Interviewer: The target is a NIPSNAP domain-containing protein from an Actinomycetota bacterium.

Target sequence: MGKRVFVNYYFRVKFGQGVKASKYFEEIKAEALKLGISDVHMGTVEIGSNALSTYFSLIFEDADAFGRQWGGGSEYQVKSADWKALFKRISEEPSQVYERVGADLIYEQ

Starting minibinder: SEETIEKIEKVAEKVKVNENDKEKVLRILENQAESNPSKISAINILEFLVFNGDMFDLSEKVVQLLKVLIEGLEKGLTIEELIELVKELEV

The two are predicted to dock like this:
Amino acid sequence: MGKRVFVNYYFRVKFGQGVKASKYFEEIKAEALKLGISDVHMGTVEIGSNALSTYFSLIFEDADAFGRQWGGGSEYQVKSADWKALFKRISEEPSQVYERVGADLIYEQ
Amino acid sequence: SEETIEKIEKVAEKVKVNENDKEKVLRILENQAESNPSKISAINILEFLVFNGDMFDLSEKVVQLLKVLIEGLEKGLTIEELIELVKELEV
């Protein structure tokens, strides 16, 4: 197994929006796994620089897998469009449910 | 080729990155060299960073430089050649 790559997103869920946010994150997780991302982790940062945020981690088995998923070849081009649509949803959807805190691209050591 | 390196270097110099931006781009390239993805994947990873630049708090100049480096990869330069090119950029 090569060194994994993690794309972490951090969101702060707005007051009263927990149920809607949870449903939204589960839909994104399901879509990411359907598109072939190796794993998806979600959690709450209780203590740390991004404390009190919900994190969402997309996990790729190595850098080559990450690059293939983002750009694709001919057999991955449909998945690439769906994948970019997922990222657009994560990046642009909806300010009334949560706010984006930040993101990290992490290469496992 | 030396001609390609010089062309890309000339365009990269026009971006006029500061030292902090230069170090950030070098770190991005060094991580790619260490992880050794295929060239197509390496290009796609840089395109991902360009697409998501504001999410990763990348300055406009970092994003502009990444676009130049993507062109370098498309024209056949290696990640190692791009590392040396960026190291030589004047701040």

Designer: All structures and binding effects discussed here are computed predictions rather than measurements.

Interviewer: The first design gives the binder threonine in place of Asn44, aspartate in place of Glu47 and isoleucine in place of Phe56, all in helix 3. What do the originals touch?

Designer: Asn44 hydrogen-bonds with target Gly67 and Trp70, Glu47 grazes that tryptophan, and Phe56 rests on target Ala103, Asp104 and Leu105. The design comes out far behind the start in the prediction. It has no reliable docked position, so no single replacement can be blamed.

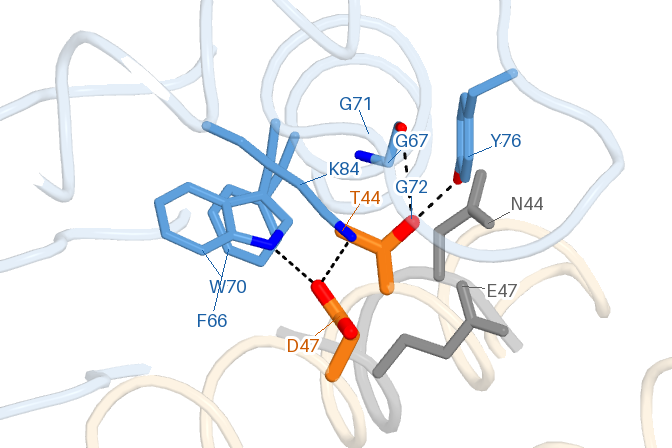
Thr44 and Asp47 near target Gly67, Trp70 and Gly71, with old side chains gray, new ones orange and target residues blue. These views use one predicted model apiece and draw its polar contacts as dashes; the discussion ignores those that don't recur across predictions.

Interviewer: What about glycine in place of the binder's Phe48?

Designer: This helix 3 ring packs against target Val7, Phe66, Trp70 and Phe87. Predicted affinity increases, making this the running best. Gly48 only brushes target Trp70 and Gly71, and a few neighboring contacts disappear, but binder Phe56 now reaches target Val7 and Trp70. The ring may have been crowding the interface despite its many contacts.

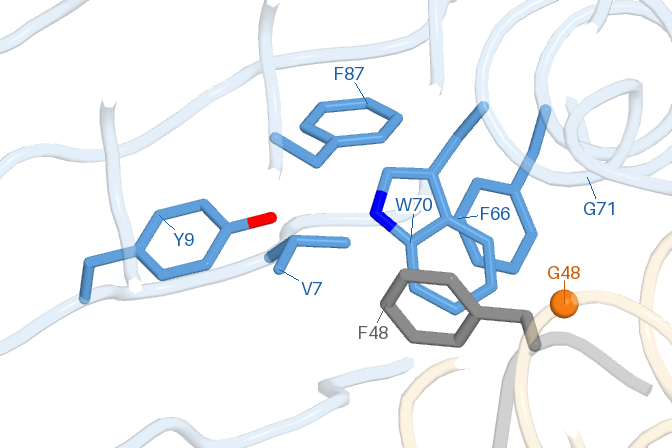
Glycine in place of Phe48, beside target Val7, Phe66, Trp70 and Phe87.

Interviewer: And glutamine in place of Ser41, with tyrosine in place of Asp54?

Designer: Binder Ser41, in helix 3, hydrogen-bonds to target Asp64 and lies against Gly67, while binder Asp54 skims target Arg100. Predicted affinity decreases sharply, and the complex has no dependable arrangement. Glutamine may be too long for the serine's site, though the replacements aren't separated.

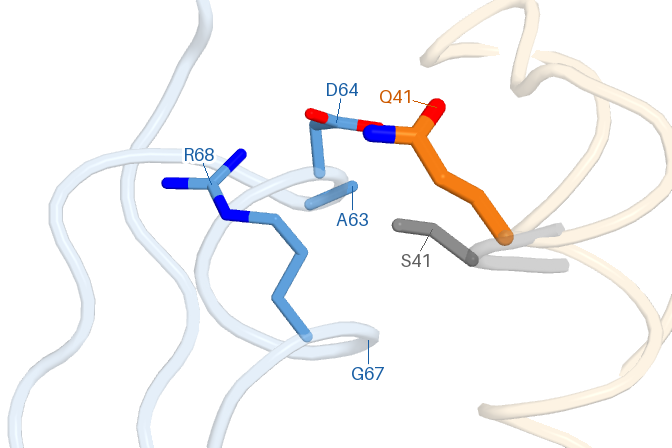
Gln41, overlaid on the earlier pose, near target Asp64 and Gly67.

Interviewer: Suppose the binder has tryptophan in place of Met55.

Designer: The methionine, late in helix 3, touches target Tyr9, Arg100 and Ala103. Tryptophan comes out ahead in the prediction and joins Gly48 in the running best. It keeps those partners, adds target Phe11, Phe87, Ile90, Ser91 and Gly102, and forms a backbone hydrogen bond with Ala103. Binder Asp54 also gains a salt bridge to target Arg100. The broad ring probably fills a largely nonpolar hollow that methionine only partly occupies.

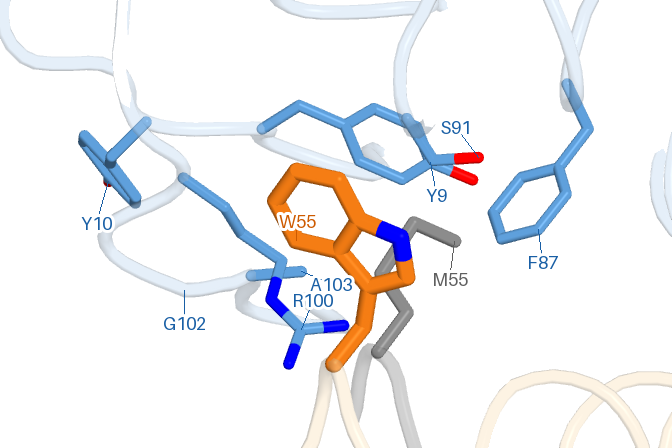
Tryptophan in place of Met55, among target Tyr9, Phe87, Ser91 and Arg100.

Interviewer: Next come aspartate in place of Ser35, tyrosine in place of Ile40 and lysine in place of Glu74.

Designer: Of these binder residues, only Ser35, in helix 2, has a steady partner, target Tyr107. The prediction puts the design far behind. Asp35 keeps that contact, Tyr40 grazes target Asp64 and Tyr76, and Lys74 makes a salt bridge with target Glu75. Binder Asn44 loses target Gly71, but these contacts hardly explain so large a drop.

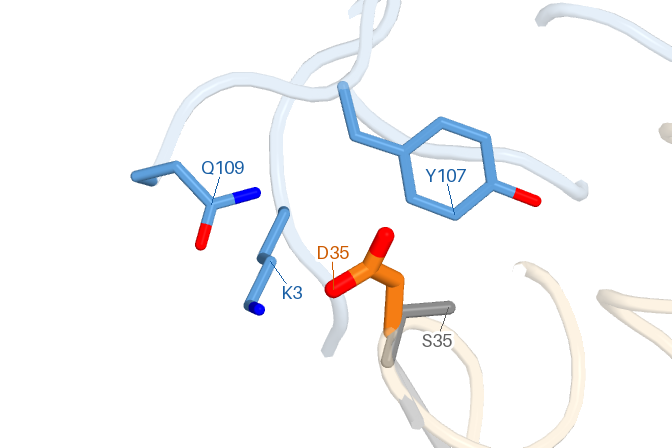
Asp35 near target Lys3 and Tyr107, with the old binder overlaid on the new pose.

Interviewer: How does glycine in place of Asn44 fare?

Designer: The binder's asparagine hydrogen-bonds to the backbone of target Gly67 and packs against Gly67 and Gly71. Predicted affinity is essentially unchanged, so the running best stands. Glycine just brushes those residues and target Gln77, suggesting that the asparagine contributes little overall.

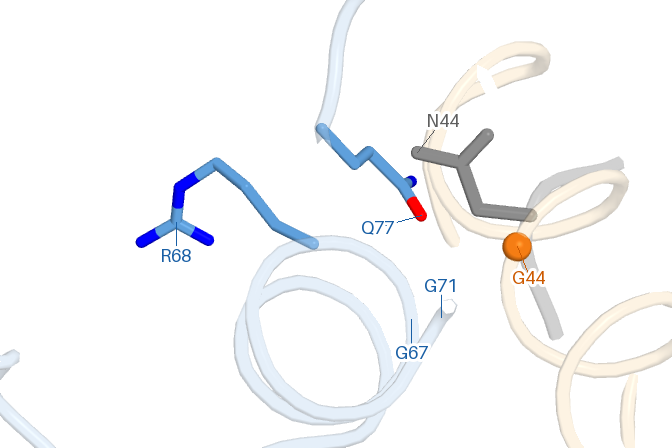
Glycine in place of Asn44, near target Gly67, Gly71 and Gln77.

Interviewer: Then tryptophan in place of Asn44, serine in place of Ile45 and tyrosine in place of Asp54?

Designer: Besides those asparagine contacts, binder Ile45 covers target Phe66 and Gly67, and Asp54 pairs with target Arg100. This design comes out behind in the prediction. Trp44 spreads over the target's Gly71 to Gly73 loop, Ser45 keeps only Phe66, and Tyr54 touches Arg100 without a salt bridge. Lost charge pairing and nonpolar packing may outweigh the additions.

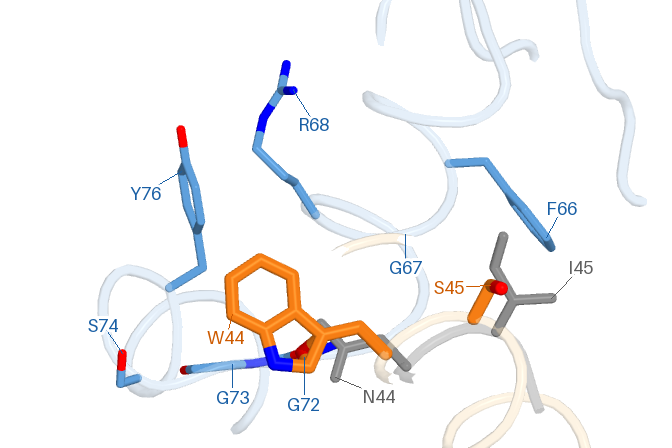
Trp44 and Ser45 beside target Phe66, Gly67, Gly72 and Tyr76.

Interviewer: What happens with arginine in place of Ser41, alone?

Designer: The binder's serine sits against target Asp64 and Gly67, hydrogen-bonding to the aspartate. Predicted affinity decreases greatly, and no convincing pose emerges. Arginine could in principle pair with aspartate, but this spot probably has room only for a small side chain.

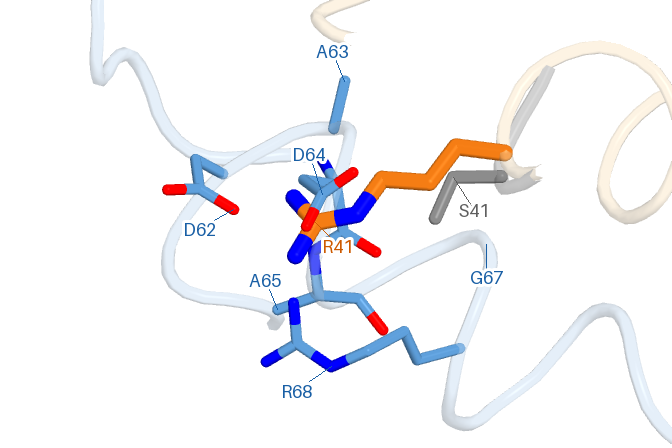
Arg41, overlaid on the earlier pose, near target Asp64, Gly67 and Arg68.

Interviewer: Consider methionine in place of Glu47, tyrosine in place of Phe56 and asparagine in place of Lys67.

Designer: Binder Glu47 and Lys67 have no steady partners, while Phe56 contacts target Trp70 and Ala103 through Leu105. The combination comes out far behind in the prediction. Met47 reaches target Gly72, Asn67 stays uninvolved, and Tyr56 loses target Leu105. Its hydroxyl may suit that nonpolar patch poorly, though the other replacements could be responsible.

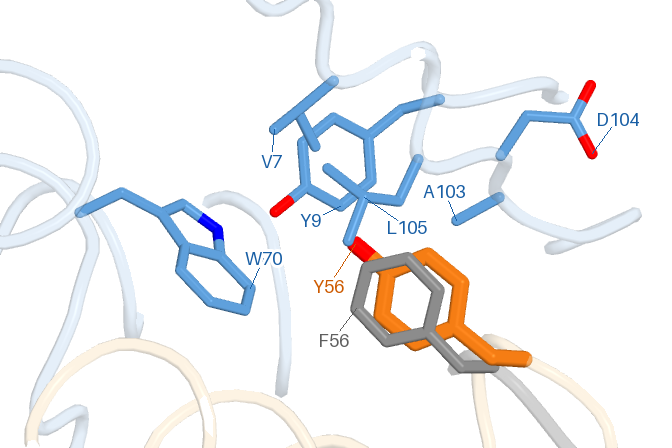
Tyrosine in place of Phe56, near target Trp70, Ala103 and Leu105.

Interviewer: And just tyrosine in place of Glu47?

Designer: That binder glutamate makes no lasting contact with the target. Predicted affinity decreases steeply, with no trustworthy docking. The contacts don't explain it, though a bulky ring might obstruct the nearby target loop.

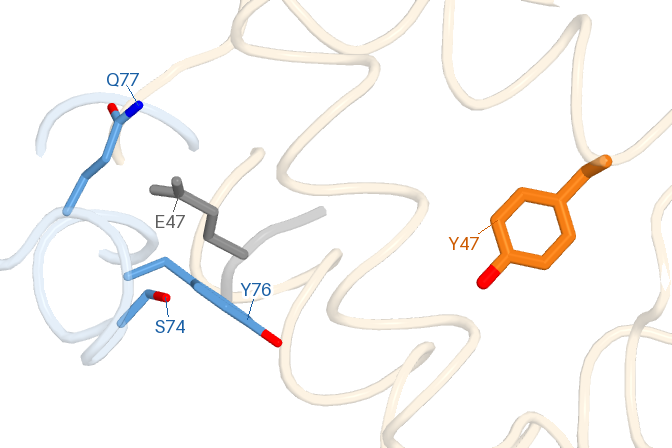
Tyr47, overlaid on the earlier pose, near target Ser74, Tyr76 and Gln77.

Interviewer: What of glutamate in place of Trp55?

Designer: The binder's tryptophan spans the hollow around target Tyr9, Phe11 and Arg100. Glutamate comes out behind in the prediction. It retains only the Arg100 contact and the backbone bond to target Ala103, and binder Asp54 loses its salt bridge. The site appears to reward broad packing more than a charge opposite to the arginine's.

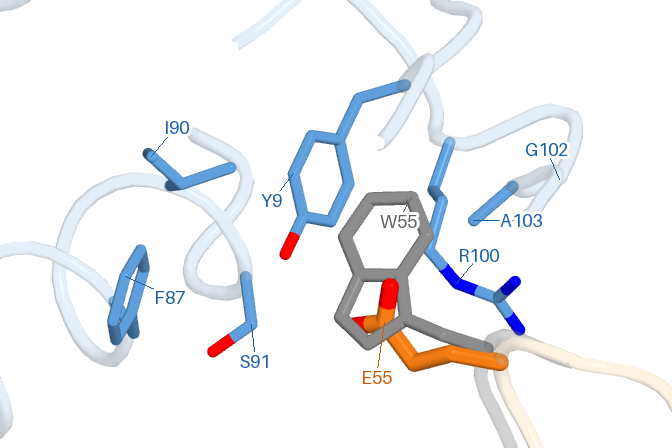
Glutamate in place of Trp55, among target Tyr9, Phe87 and Arg100.

Interviewer: How about valine in place of Glu47?

Designer: Again the binder gives up a residue with no steady partner. There is a large decrease in predicted affinity, and the pose is uncertain. Valine is small, so bulk can't be the whole story here. Losing polarity or branching close to the helix backbone may matter.

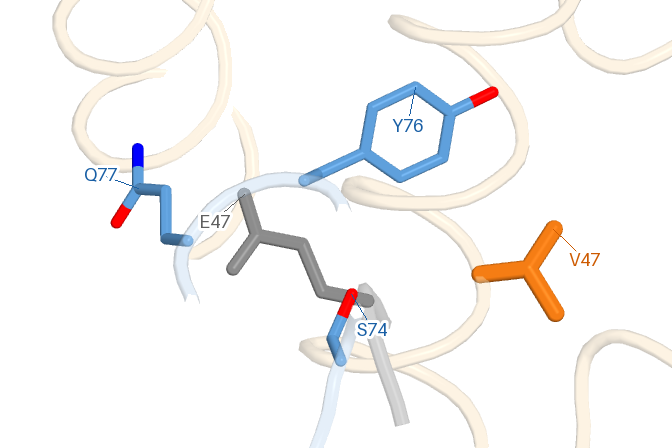
Val47, overlaid on the earlier pose, near target Ser74, Tyr76 and Gln77.

Interviewer: And glutamine in place of Glu47?

Designer: Against the same unpartnered binder glutamate, this comes out level in the prediction and isn't carried forward. Gln47 touches target Ser74. The charge seems dispensable, provided the side chain keeps a similar length and polar tip.

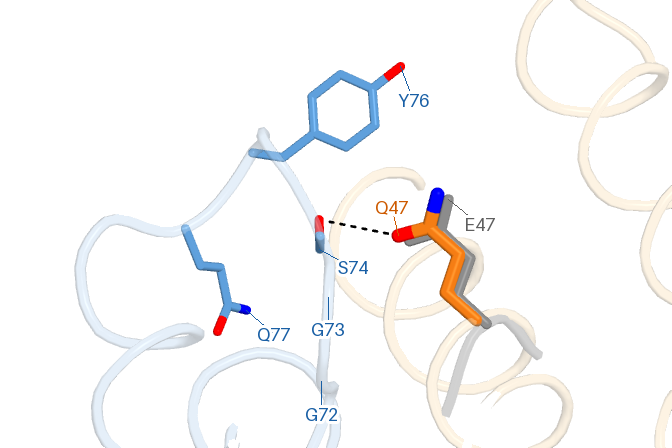
Glutamine in place of Glu47, beside target Gly73, Ser74 and Tyr76.

Interviewer: Take arginine in place of Pro37, glutamate in place of Ser41 and glutamine in place of Trp55.

Designer: Binder Pro37, in the loop before helix 3, touches target Ala63, Ser41 bonds to target Asp64, and Trp55 fills its hollow. Predicted affinity decreases heavily, leaving no settled complex. An acid beside Asp64 and the missing ring are both plausible causes.

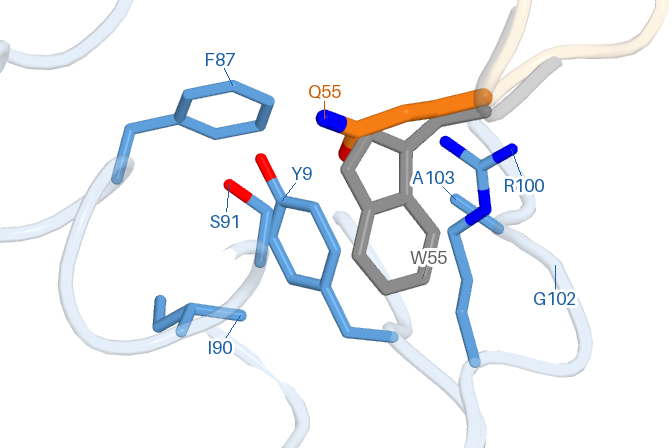
Gln55, overlaid on the earlier pose, near target Tyr9, Phe87 and Arg100.

Interviewer: What about glutamate in place of Phe51, lysine in place of Glu74 and valine in place of Ile83?

Designer: These binder positions, in helices 3, 4 and 5, all lack steady target contacts. The design comes out ahead in the prediction, and all three enter the running best. Glu51 hydrogen-bonds to the backbone of target Gly73, and binder Ile40 gains target Tyr76, while Lys74 and Val83 have no steady partners. A polar residue may suit that loop's backbone, but the credit can't be divided.

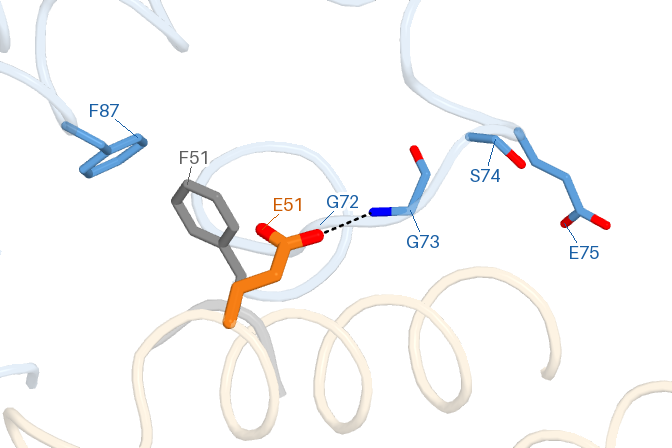
Glutamate in place of Phe51, near target Gly73, Ser74 and Glu75.

Interviewer: Now glycine in place of Asn31, with lysine in place of Leu49?

Designer: Binder Asn31, in helix 2, leans on target Tyr107, and Leu49, in helix 3, on target Leu105. The pair comes out far behind in the prediction. Gly31 scarcely reaches Tyr107, while Lys49 hydrogen-bonds to it and packs against target Trp70 and Leu105. Burying a charge there may be costly, and glycine may loosen helix 2.

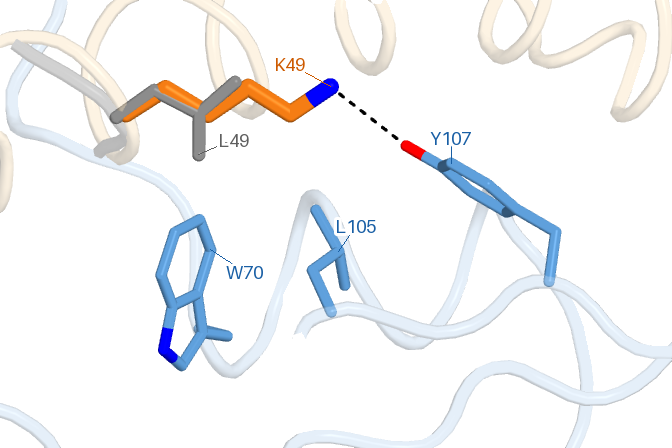
Lysine in place of Leu49, among target Trp70, Leu105 and Tyr107.

Interviewer: And lysine in place of Pro37, histidine in place of Ser38 and valine in place of Phe56?

Designer: Binder Pro37 touches target Ala63, Ser38 hydrogen-bonds to target Asp64, and Phe56 covers target Val7, Trp70 and Ala103 through Leu105. Predicted affinity decreases drastically, without a credible pose. Two separate contact regions change at once, and either could account for it.

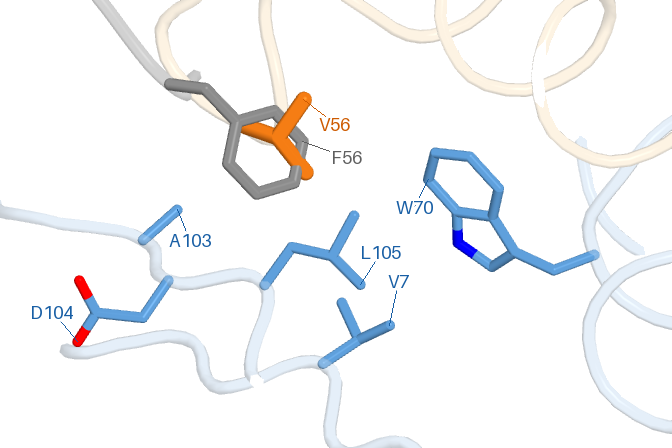
Valine in place of Phe56, near target Val7, Trp70 and Leu105.

Interviewer: What about alanine in place of Val17, with glycine in place of Asn44?

Designer: Binder Val17 lies in a loop with no steady target contact. Asn44 now packs on target Gly67 and Gly71 and shares a backbone hydrogen bond with Gly72. Predicted affinity increases, and both replacements are kept. Gly44 preserves that bond and Ala17 stays uninvolved. Binder Lys74 gains a salt bridge to target Glu75 and Ile40 shifts from target Tyr76 to Gln77, while Glu51 loses its hydrogen bond. The target loop may settle better against glycine, but that replacement alone was neutral earlier, so Ala17 or the intervening changes may matter.

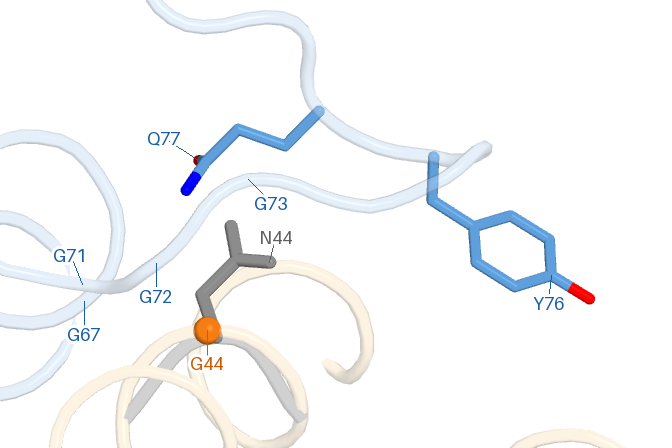
Glycine in place of Asn44, beside target Gly67, Gly71 and Gly72.

Interviewer: Which design is best overall?

Designer: That one, carrying Ala17, Gly44, Gly48, Glu51, Trp55, Lys74 and Val83. It comes out far ahead of the start in the prediction, with a confidently modelled interface.

Final sequence: SEETIEKIEKVAEKVKANENDKEKVLRILENQAESNPSKISAIGILEGLVENGDWFDLSEKVVQLLKVLIEGLKKGLTIEELVELVKELEV

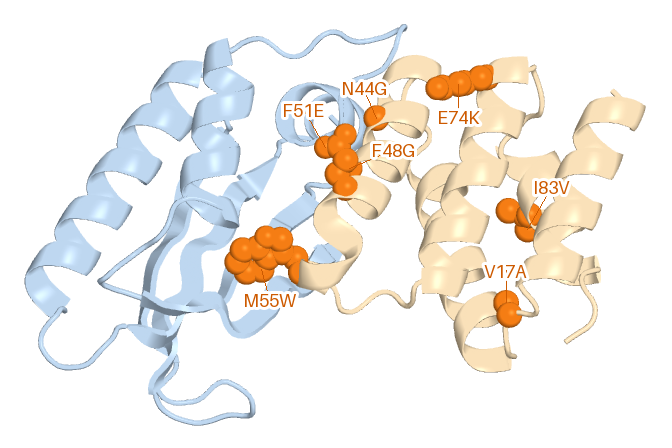
The whole final complex, with the target pale blue, the binder pale orange and side chains that differ from the start as orange spheres.

Interviewer: So what does this target want from a binder?

Designer: The predictions favor an interface carried mainly by helix 3. They prefer a large aromatic at binder position 55, against target Tyr9, Phe11 and Arg100, and glycine over phenylalanine at 48. Position 41 seems to need a small hydrogen-bonding residue facing target Asp64, and 47 does best with glutamate or glutamine.

With less certainty, because the evidence comes from combined replacements, they favor binder Phe56 against target Trp70 and Leu105, nonpolar residues at 45 and 49, and Pro37 and Ser38 by target Ala63 and Asp64. The same caution covers glycine at 44 and the salt bridges from binder Asp54 to target Arg100 and binder Lys74 to target Glu75.

They disfavor long side chains at 41, tyrosine or valine at 47 and glutamate at 55. Extra contacts alone don't ensure higher predicted affinity.